Designing a nanobody against bacteriohemerythrin

The target is bacteriohemerythrin, a bacterial iron protein: MDLVTWDNSYSVKINSIDEQHKKLIDIINRLHAAMSEGKSKEHISDILKEVLDYTKYHFTYEEELMQKAGYEDLEGHKQIHNKFISEIENFCERHKKGDLFLSFELSTSLFDWLINHIKGTDMLYTEKMLAQGLN

The starting binder is a nanobody: QVQLQESGGGLVQPGGSLRLSCAASGSISSLNLVGWYRQAPGKQREQVATIFSNGNTNYADSVKGRFTISRDNAKNTVYLQMNSLKPEDTAVYYCNAVKDIRPFRFTFSWGQGTQVTVSS

The predicted pose of the binder on its target:
């Protein structure tokens, strides 16, 4: 199973955030492996719960740092975060219904959302956070 | 992209049995999963059974204990044995395959379908 491997292109140059992004990537890699290997519905549900819980924790942490840094588009970033949480919740709901084909499509969307967010949207706060000495 | 061809559908009385076949144009051992879906008139397509390359299987609750999915890697064919058939099993049955081509990227293949009709 090919997994996503961390490299410098993912770094937002804020150590605490990078560590949380690494954790998210690890959880997502485990989800993909479990789905591709035909693990039980219950096992996959447990990993999805982990994705949801850690994503909520991570987004709260990120938003607090953005506020401390005075990042001007905090509200726009929060809206992107809320949309992603809604997508994870929708995935959890649809997984309970047992459609594996849909679950593979949704996992692709989940991954695309995460990677685009980390490598694009999250990079926009870097200068402000570094200017305030956040790490 | 693998091509899939279903066969074995037909008309059967309630309580009867049918065996569906899904023949693949390439090796099924290289596919992450092969499955059977069905769609009755006016209803959404629903998953029936799947089999993974590692042999793991999943079944819809409505068919557990009555349907069995299996594979023959030498013949590149996946089978759905359907026993104790009911009128509500009437549908077009489709074979589907998923192949992982890189992290979080998949190709999906669908057959053309085979009609199963359960009627007295």
């Amino acid at each position: 199973m090919d997994l996503v491997t961390w490299d410098n292109s993912y770094s937002v140059k804020i150590n605490s955030i990078d560590e949380q992004h690494k954790k998210l990537i690890d959880i997502i890699n485990r989800l993909h492996a479990a789905m591709s290997e035909g693990k039980s519905k219950e096992h996959i549900s447990d990993i999805l719960k982990e994705v949801l819980d850690y994503t909520k924790y991570h987004f709260t942490y990120e938003e607090e740092l953005m506020q401390k840094a005075g990042y001007e588009d905090l509200e726009g970033h929060k809206q992107i975060h809320n949309k992603f949480i809604s997508e994870i919740e929708n995935f959890c709901e649809r997984h309970k219904k047992g459609d594996l084909f849909l679950s593979f499509e949704l996992s692709t969307s989940l991954f695309d959302w995460l990677i685009n967010h980390i490598k694009g949207t999250d990079m926009l706060y870097t200068e402000k956070m570094l200017a305030q000495g956040l790490n | 992209q693998v091509q899939l061809q279903e066969s074995g559908g037909g008309l059967v009385q309630p309580g009867g049995s049918l065996r569906l076949s899904c023949a693949a144009s390439g090796s099924i051992s290289s596919l992450n999963l092969v499955g059977w879906y069905r769609q009755a008139p006016g209803k959404q397509r629903e998953q029936v059974a799947t089999i993974f390359s590692n042999g793991n299987t999943n079944y819809a609750d409505s068919v557990k204990g009555r349907f069995t999915i299996s594979r023959d890697n030498a013949k590149n064919t996946v089978y759905l044995q359907m026993n104790s058939l009911k009128p509500e099993d009437t549908a077009v049955y489709y074979c589907n395959a998923v192949k992982d081509i890189r992290p979080f990227r998949f190709t999906f293949s669908w057959g053309q379908g085979t009609q199963v009709t359960v009627s007295s």

The site is mostly helical, taking in target His32, Phe101, Phe104 and Phe111, with loops around target Leu3, Gly38 and Leu100. Numbering is sequential along each chain, not by an antibody scheme, and residues are the binder's unless marked as the target's. All structures and binding effects here are computed predictions, not experimental findings. Each variant is compared with the parent, the best design so far.

Problem: Thr50 in CDR2 touches target Leu100. In CDR3, Pro103 touches target Leu3, and Phe108 meets target Phe101, Phe104 and Glu105. After Thr50→Phe + Pro103→Leu + Phe108→Met, how well does the nanobody bind?

Solution: Probably less well, so the parent stays. No reliable complex emerges, and the three replacements cannot be judged separately.

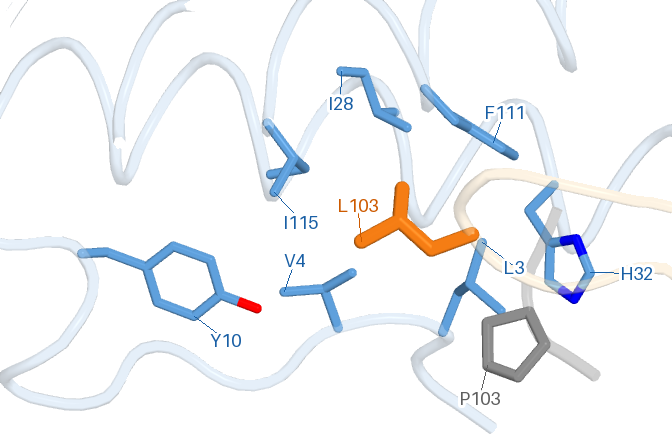
Pro103→Leu near target Leu3, Val4 and Phe111, with the old side chain gray, the new one orange and target residues blue. Throughout, dashed lines are the polar contacts of just the one model drawn; some don't hold up in repeat predictions, and the text doesn't count them.

Problem: CDR3's Phe104 lies against target Val4, Ile28, His32 and Phe111, and Phe108 against target Phe101, Phe104 and Glu105. Is Phe104→Ile + Phe108→Tyr likely to hurt the interaction?

Solution: Yes, it likely does, and the parent stands. The binder's placement becomes uncertain. Either the lost ring or the added hydroxyl could be responsible.

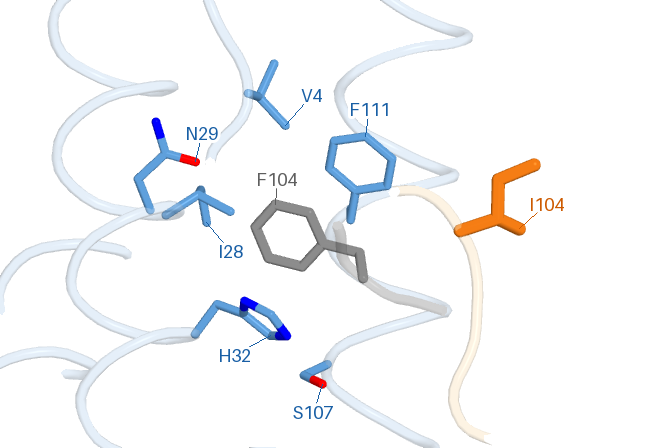
Phe104→Ile, overlaid on the parent's pose, near target Ile28, His32 and Phe111.

Problem: Leu33 in CDR1 rests on target Phe104. Should Leu33→Met be avoided?

Solution: Not necessarily; it is predicted to be neutral, and the parent is kept. Methionine also reaches target Leu100, while Phe104 trades target Val4 for Ser107 and Asn56 loses its hydrogen bond to target Gly38. Gains and losses may cancel.

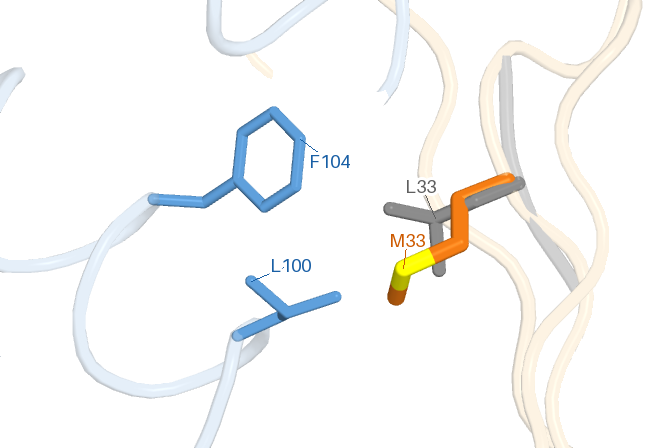
Leu33→Met beside target Leu100 and Phe104.

Problem: Ser53 in CDR2 has no lasting contact, while Phe106 in CDR3 touches target His32 and Phe104. How does binding fare after Ser53→Gly + Phe106→Tyr?

Solution: It probably weakens, leaving the parent in place. There is no trustworthy structure to inspect. Glycine might loosen CDR2, but its effect is not isolated.

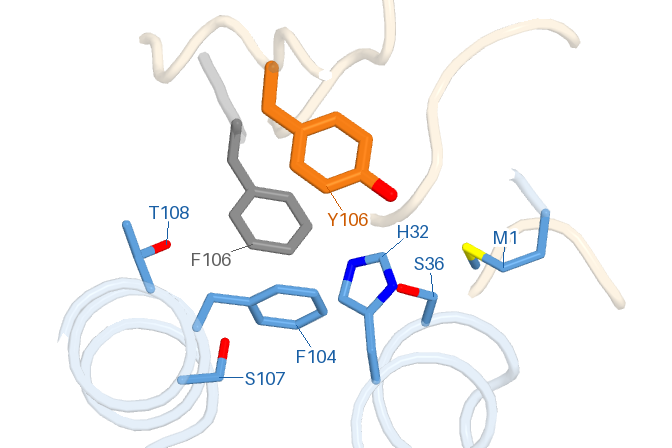
Phe106→Tyr, overlaid on the parent's pose, near target His32 and Phe104.

Problem: Phe108 sits against target Phe101, Phe104 and Glu105. Is Phe108→Tyr alone likely to hurt?

Solution: Yes, predicted binding falls, and the variant is dropped. Its pose is unresolved, but the only addition is a hydroxyl, which may be crowded or lack a partner among the target's rings. This could also account for the loss with Phe104→Ile + Phe108→Tyr.

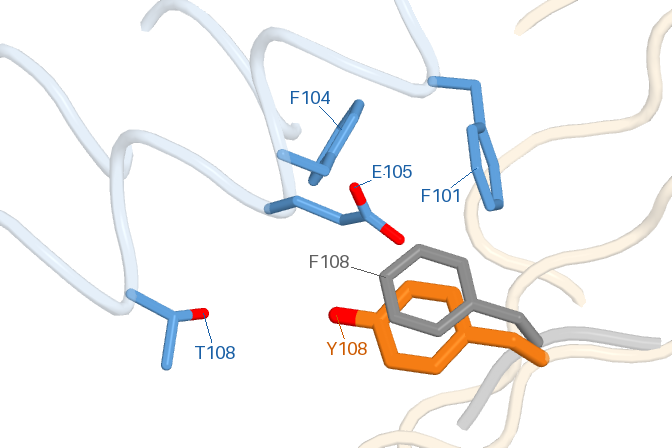
Phe108→Tyr, overlaid on the parent's pose, near target Phe101, Phe104 and Glu105.

Problem: CDR3's Asp100 touches target His32, and Phe106 touches target His32 and Phe104. Should Asp100→Glu + Phe106→Tyr be avoided?

Solution: No, it boosts predicted binding and becomes the parent. Glu100 hydrogen-bonds to target His32, while Tyr106 keeps only target Phe104. The binder's Phe104 swaps target Val4 for Ser107. Glutamate's longer reach plausibly helps, though neither replacement is tested alone.

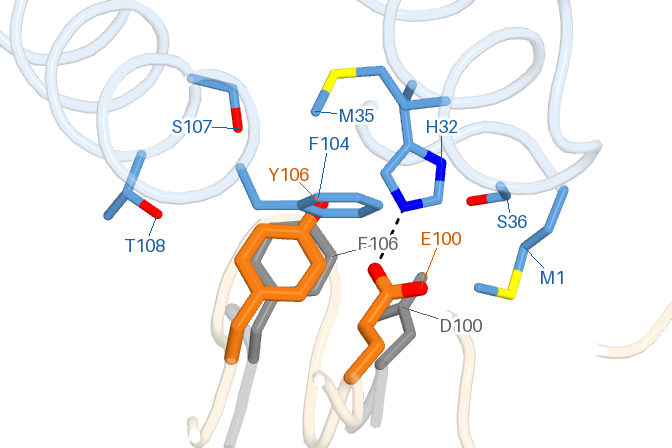
Asp100→Glu + Phe106→Tyr near target His32 and Phe104.

Problem: Phe104 now nestles among target Leu3, Ile28, His32, Ser107 and Phe111, its backbone hydrogen-bonded to target Thr108. How well does the nanobody bind after Phe104→Leu?

Solution: Probably far less well, so the parent stays. The complex no longer settles into a credible arrangement. Leucine is hydrophobic too, which suggests this pocket needs the size and flat shape of the ring.

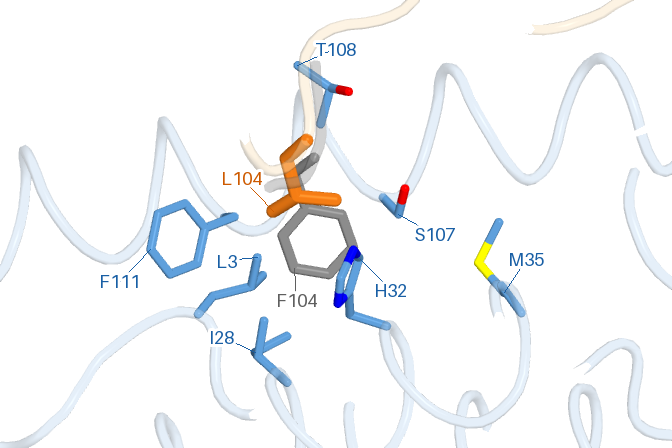
Phe104→Leu among target Ile28, His32, Ser107 and Phe111.

Problem: Phe52 in CDR2 covers target Gly38 and Leu100. In CDR3, Asn96 grazes target Phe101 and Tyr106 leans on target Phe104. Would Phe52→Thr + Asn96→Ile + Tyr106→Ile hurt the interaction?

Solution: Yes, likely a great deal, and it is discarded. No dependable pose is found. Trading two rings for small branched side chains may leave gaps, but the blame cannot be divided.

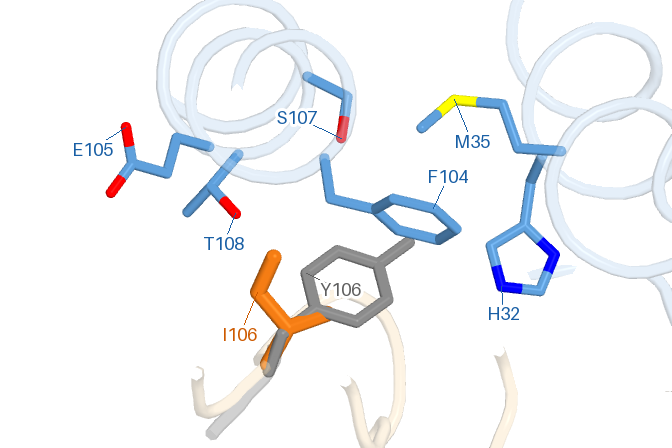
Tyr106→Ile, overlaid on the parent's pose, near target His32 and Phe104.

Problem: Asn58 in CDR2 brushes target Leu100, and Phe108 contacts target Phe101, Phe104 and Glu105. Should Asn58→Arg + Phe108→Leu be avoided?

Solution: Yes, predicted binding drops sharply, and the parent remains. The binding geometry is unclear. The result fits a preference for phenylalanine at 108, although the arginine may contribute.

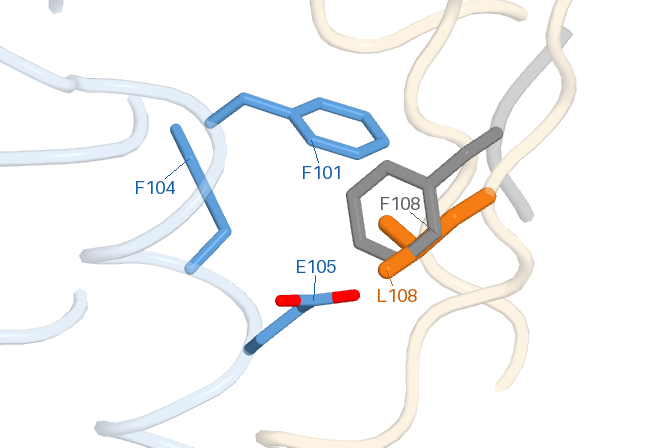
Phe108→Leu beside target Phe101, Phe104 and Glu105.

Problem: Pro103 touches only target Leu3. After Pro103→Phe, how well does the nanobody bind?

Solution: Probably better, and this is the new parent. The ring spreads across target Asp2, Leu3, Val4, His32 and Phe111. Neighboring Phe104 gains target Leu31, while framework Tyr37 loses target Asp99. Phenylalanine seems to cover a largely hydrophobic patch beyond proline's reach.

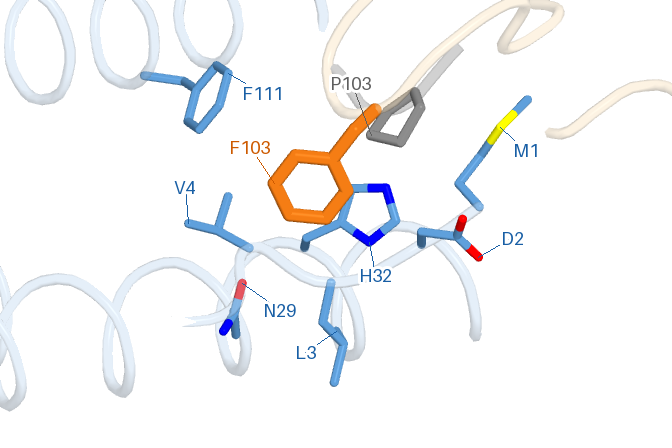
Pro103→Phe near target Asp2, Leu3, Val4, His32 and Phe111.

Problem: Asn58 rests against target Leu100. Is Asn58→Gln likely to hurt?

Solution: No, the interaction probably stays the same, as does the parent. Glutamine leaves that leucine and hydrogen-bonds to the backbone of target Gly38 and Lys39. Such bonds may do little more than replace bonds to water.

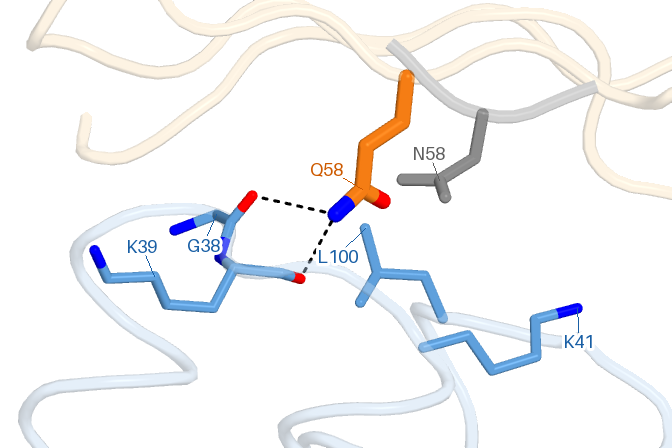
Asn58→Gln near target Gly38, Lys39 and Leu100.

Problem: Phe104 is surrounded by target Ile28, Leu31, His32, Ser107 and Phe111, with its backbone bonded to target Thr108. Should Phe104→His be avoided?

Solution: Yes, expected binding falls steeply, and the parent is retained. The model cannot place this variant with confidence. Histidine is aromatic, but perhaps too small and polar for the pocket.

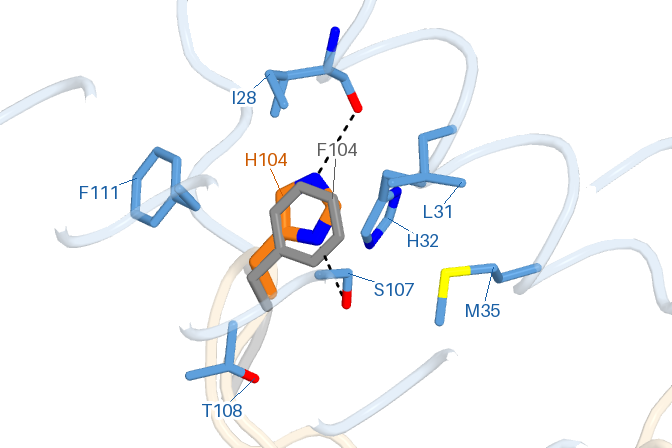
Phe104→His among target Ile28, Leu31, His32 and Phe111.

Problem: Phe52 touches target Gly38, Leu100 and Phe104. Phe103 spans target Asp2, Leu3, Val4, His32 and Phe111, and Tyr106 meets target Phe104. What is binding like after Phe52→Trp + Phe103→Pro + Tyr106→Phe?

Solution: Probably much weaker, so nothing carries forward. The binder shifts: Trp52 gains target Met35 but loses Leu100, Pro103 makes no steady contact, and Phe106 stays on target Phe104. Other CDR3 contacts with target Leu31, Glu105 and Thr108 disappear. Undoing the helpful Phe103 likely explains part of the loss, and tryptophan's bulk may add to it.

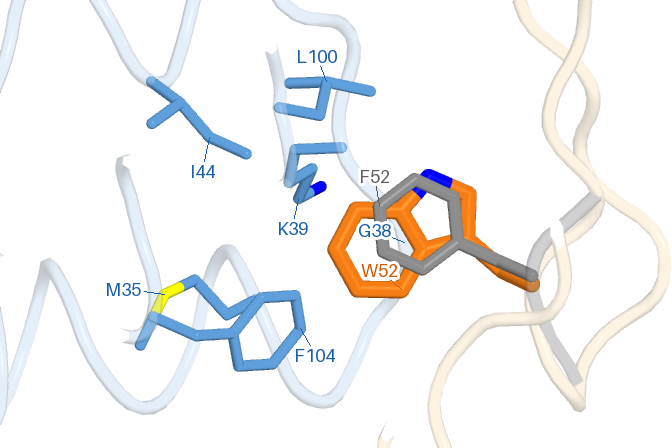
Phe52→Trp near target Met35, Gly38, Leu100 and Phe104.

Problem: Asn56 in CDR2 hydrogen-bonds to the backbone of target Gly38. Is Asn56→Ala likely to hurt the interaction?

Solution: Yes, likely severely, and the parent stays. No convincing complex forms. Alanine's side chain cannot hydrogen-bond, but Leu33→Met lost the same bond with no net cost, so asparagine may also help shape CDR2.

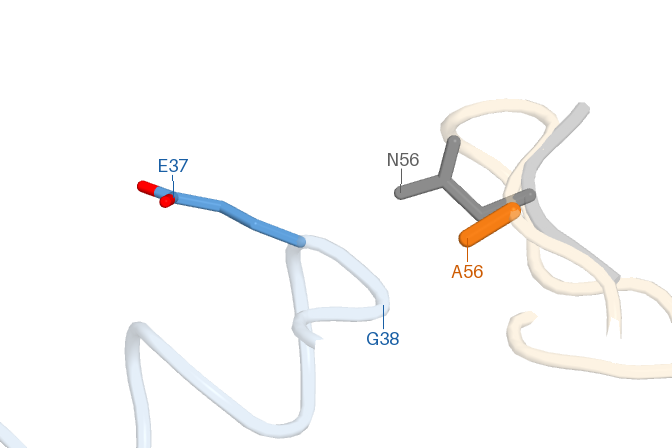
Asn56→Ala, overlaid on the parent's pose, near target Glu37 and Gly38.

Problem: Asn96 skims target Phe101, Phe104 fills the pocket by target Ile28, His32 and Phe111, and Tyr106 touches target Phe104. Should Asn96→Arg + Phe104→Tyr + Tyr106→Phe be avoided?

Solution: No, it improves predicted binding and takes over as parent. Arg96 lies against target Phe101. Tyr104 keeps most of the pocket contacts and adds hydrogen bonds to the backbone of target Ile28 and His32. Phe106 holds target Phe104, while Arg105 loses its contact with target Thr108. A full-sized ring whose hydroxyl finds partners could explain the gain, as could arginine's reach; neither is isolated.

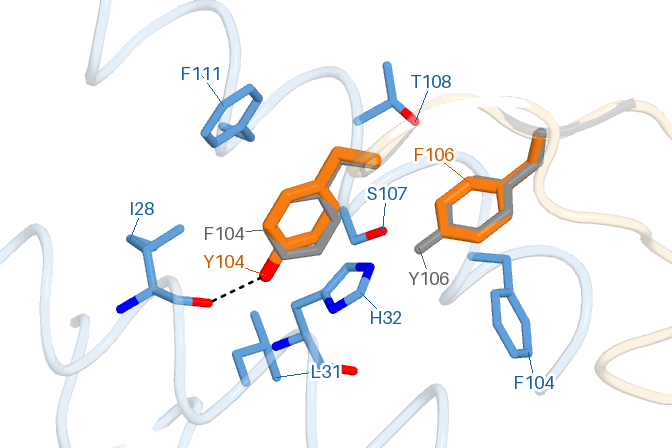
Phe104→Tyr + Tyr106→Phe near target Ile28, His32, Phe104 and Phe111.

Problem: Val34 in CDR1 only just reaches target Phe101. How well does the nanobody bind after Val34→Thr?

Solution: Probably about as well, and the parent is unchanged. Threonine is similar in shape and equally peripheral, which may be why. Framework Tyr37 and Gln47 pick up target Asp99, and Gln47 bonds to the backbone of target Leu100, without evident benefit.

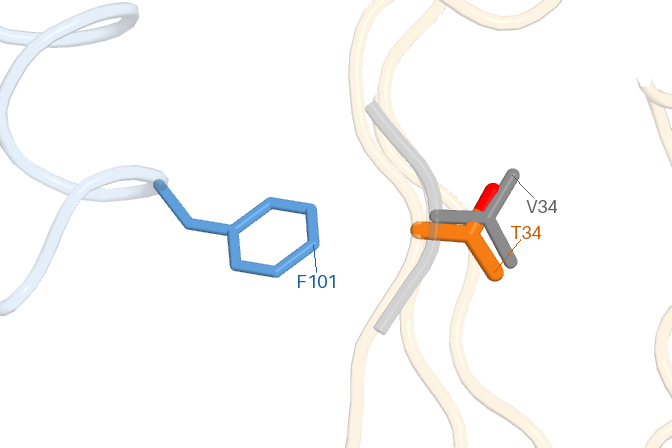
Val34→Thr beside target Phe101.

Problem: Gly35 in CDR1 grazes target Phe101, Phe52 covers target Gly38, Leu100 and Phe104, and Phe106 meets target Phe104. Would Gly35→Asn + Phe52→Leu + Phe106→Pro hurt?

Solution: Yes, likely by a wide margin, so it is set aside. The docking is too uncertain to interpret. Crowding at 35, lost ring contacts or a kink in CDR3 could each contribute.

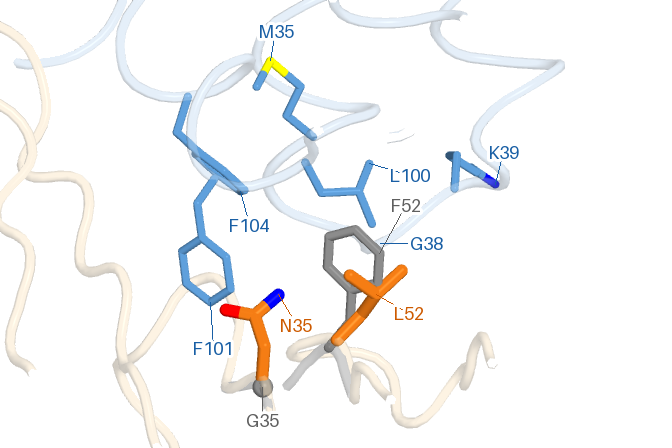
Gly35→Asn + Phe52→Leu, overlaid on the parent's pose, near target Gly38, Leu100, Phe101 and Phe104.

Problem: Leu33 touches target Leu100, Phe101 and Phe104, Ser53 brushes target Ser36, and Asn56 bonds to target Gly38. Should Leu33→Phe + Ser53→Asp + Asn56→Ile be avoided?

Solution: Yes, predicted binding drops, and the parent stands. The nanobody adopts a different pose, with Phe33 on target Thr60 and Glu64, Ile56 on target Leu65, and Asp53 making no lasting contact. Losing Asn56 may contribute, given the result with alanine.

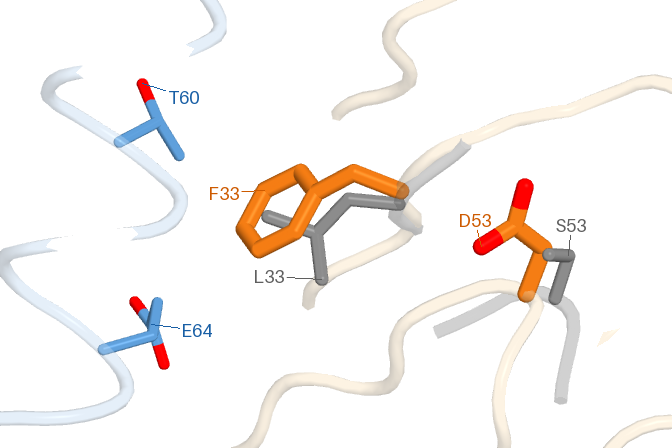
Leu33→Phe + Ser53→Asp near target Thr60 and Glu64, with the parent overlaid on the variant's pose.

The best design carries Asn96→Arg + Asp100→Glu + Pro103→Phe + Phe104→Tyr, with position 106 back at phenylalanine. Its modelled interface is confident, and it is predicted to bind far better than the start.

Its sequence is: QVQLQESGGGLVQPGGSLRLSCAASGSISSLNLVGWYRQAPGKQREQVATIFSNGNTNYADSVKGRFTISRDNAKNTVYLQMNSLKPEDTAVYYCRAVKEIRFYRFTFSWGQGTQVTVSS

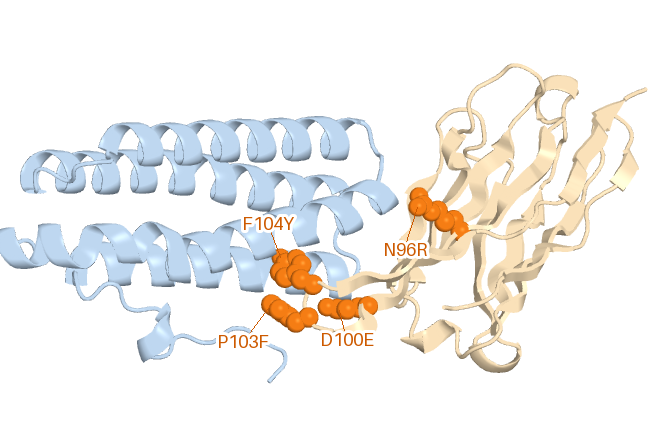
The final complex, with the target pale blue, the binder pale orange and side chains that differ from the start as orange spheres.

For this target, the predictions favor an aromatic CDR3. They favor phenylalanine at 103, over the patch around target Leu3 and Val4, and tyrosine or phenylalanine at 104, by target Ile28, His32 and Phe111. Position 106 accepts either ring against target Phe104, while 108 prefers phenylalanine beside target Phe101 and Phe104. Around these, Arg105 keeps a salt bridge to target Asp112, Glu100 bonds to target His32 and Arg96 lies on target Phe101, though none is tested alone. In CDR2, the predictions favor keeping Asn56 at the backbone of target Gly38 and, less certainly, Phe52 over target Leu100.

Conservative replacements at 33, 34 and 58 appear neutral. The clearest things to avoid are leucine or histidine at 104, tyrosine at 108 and alanine at 56.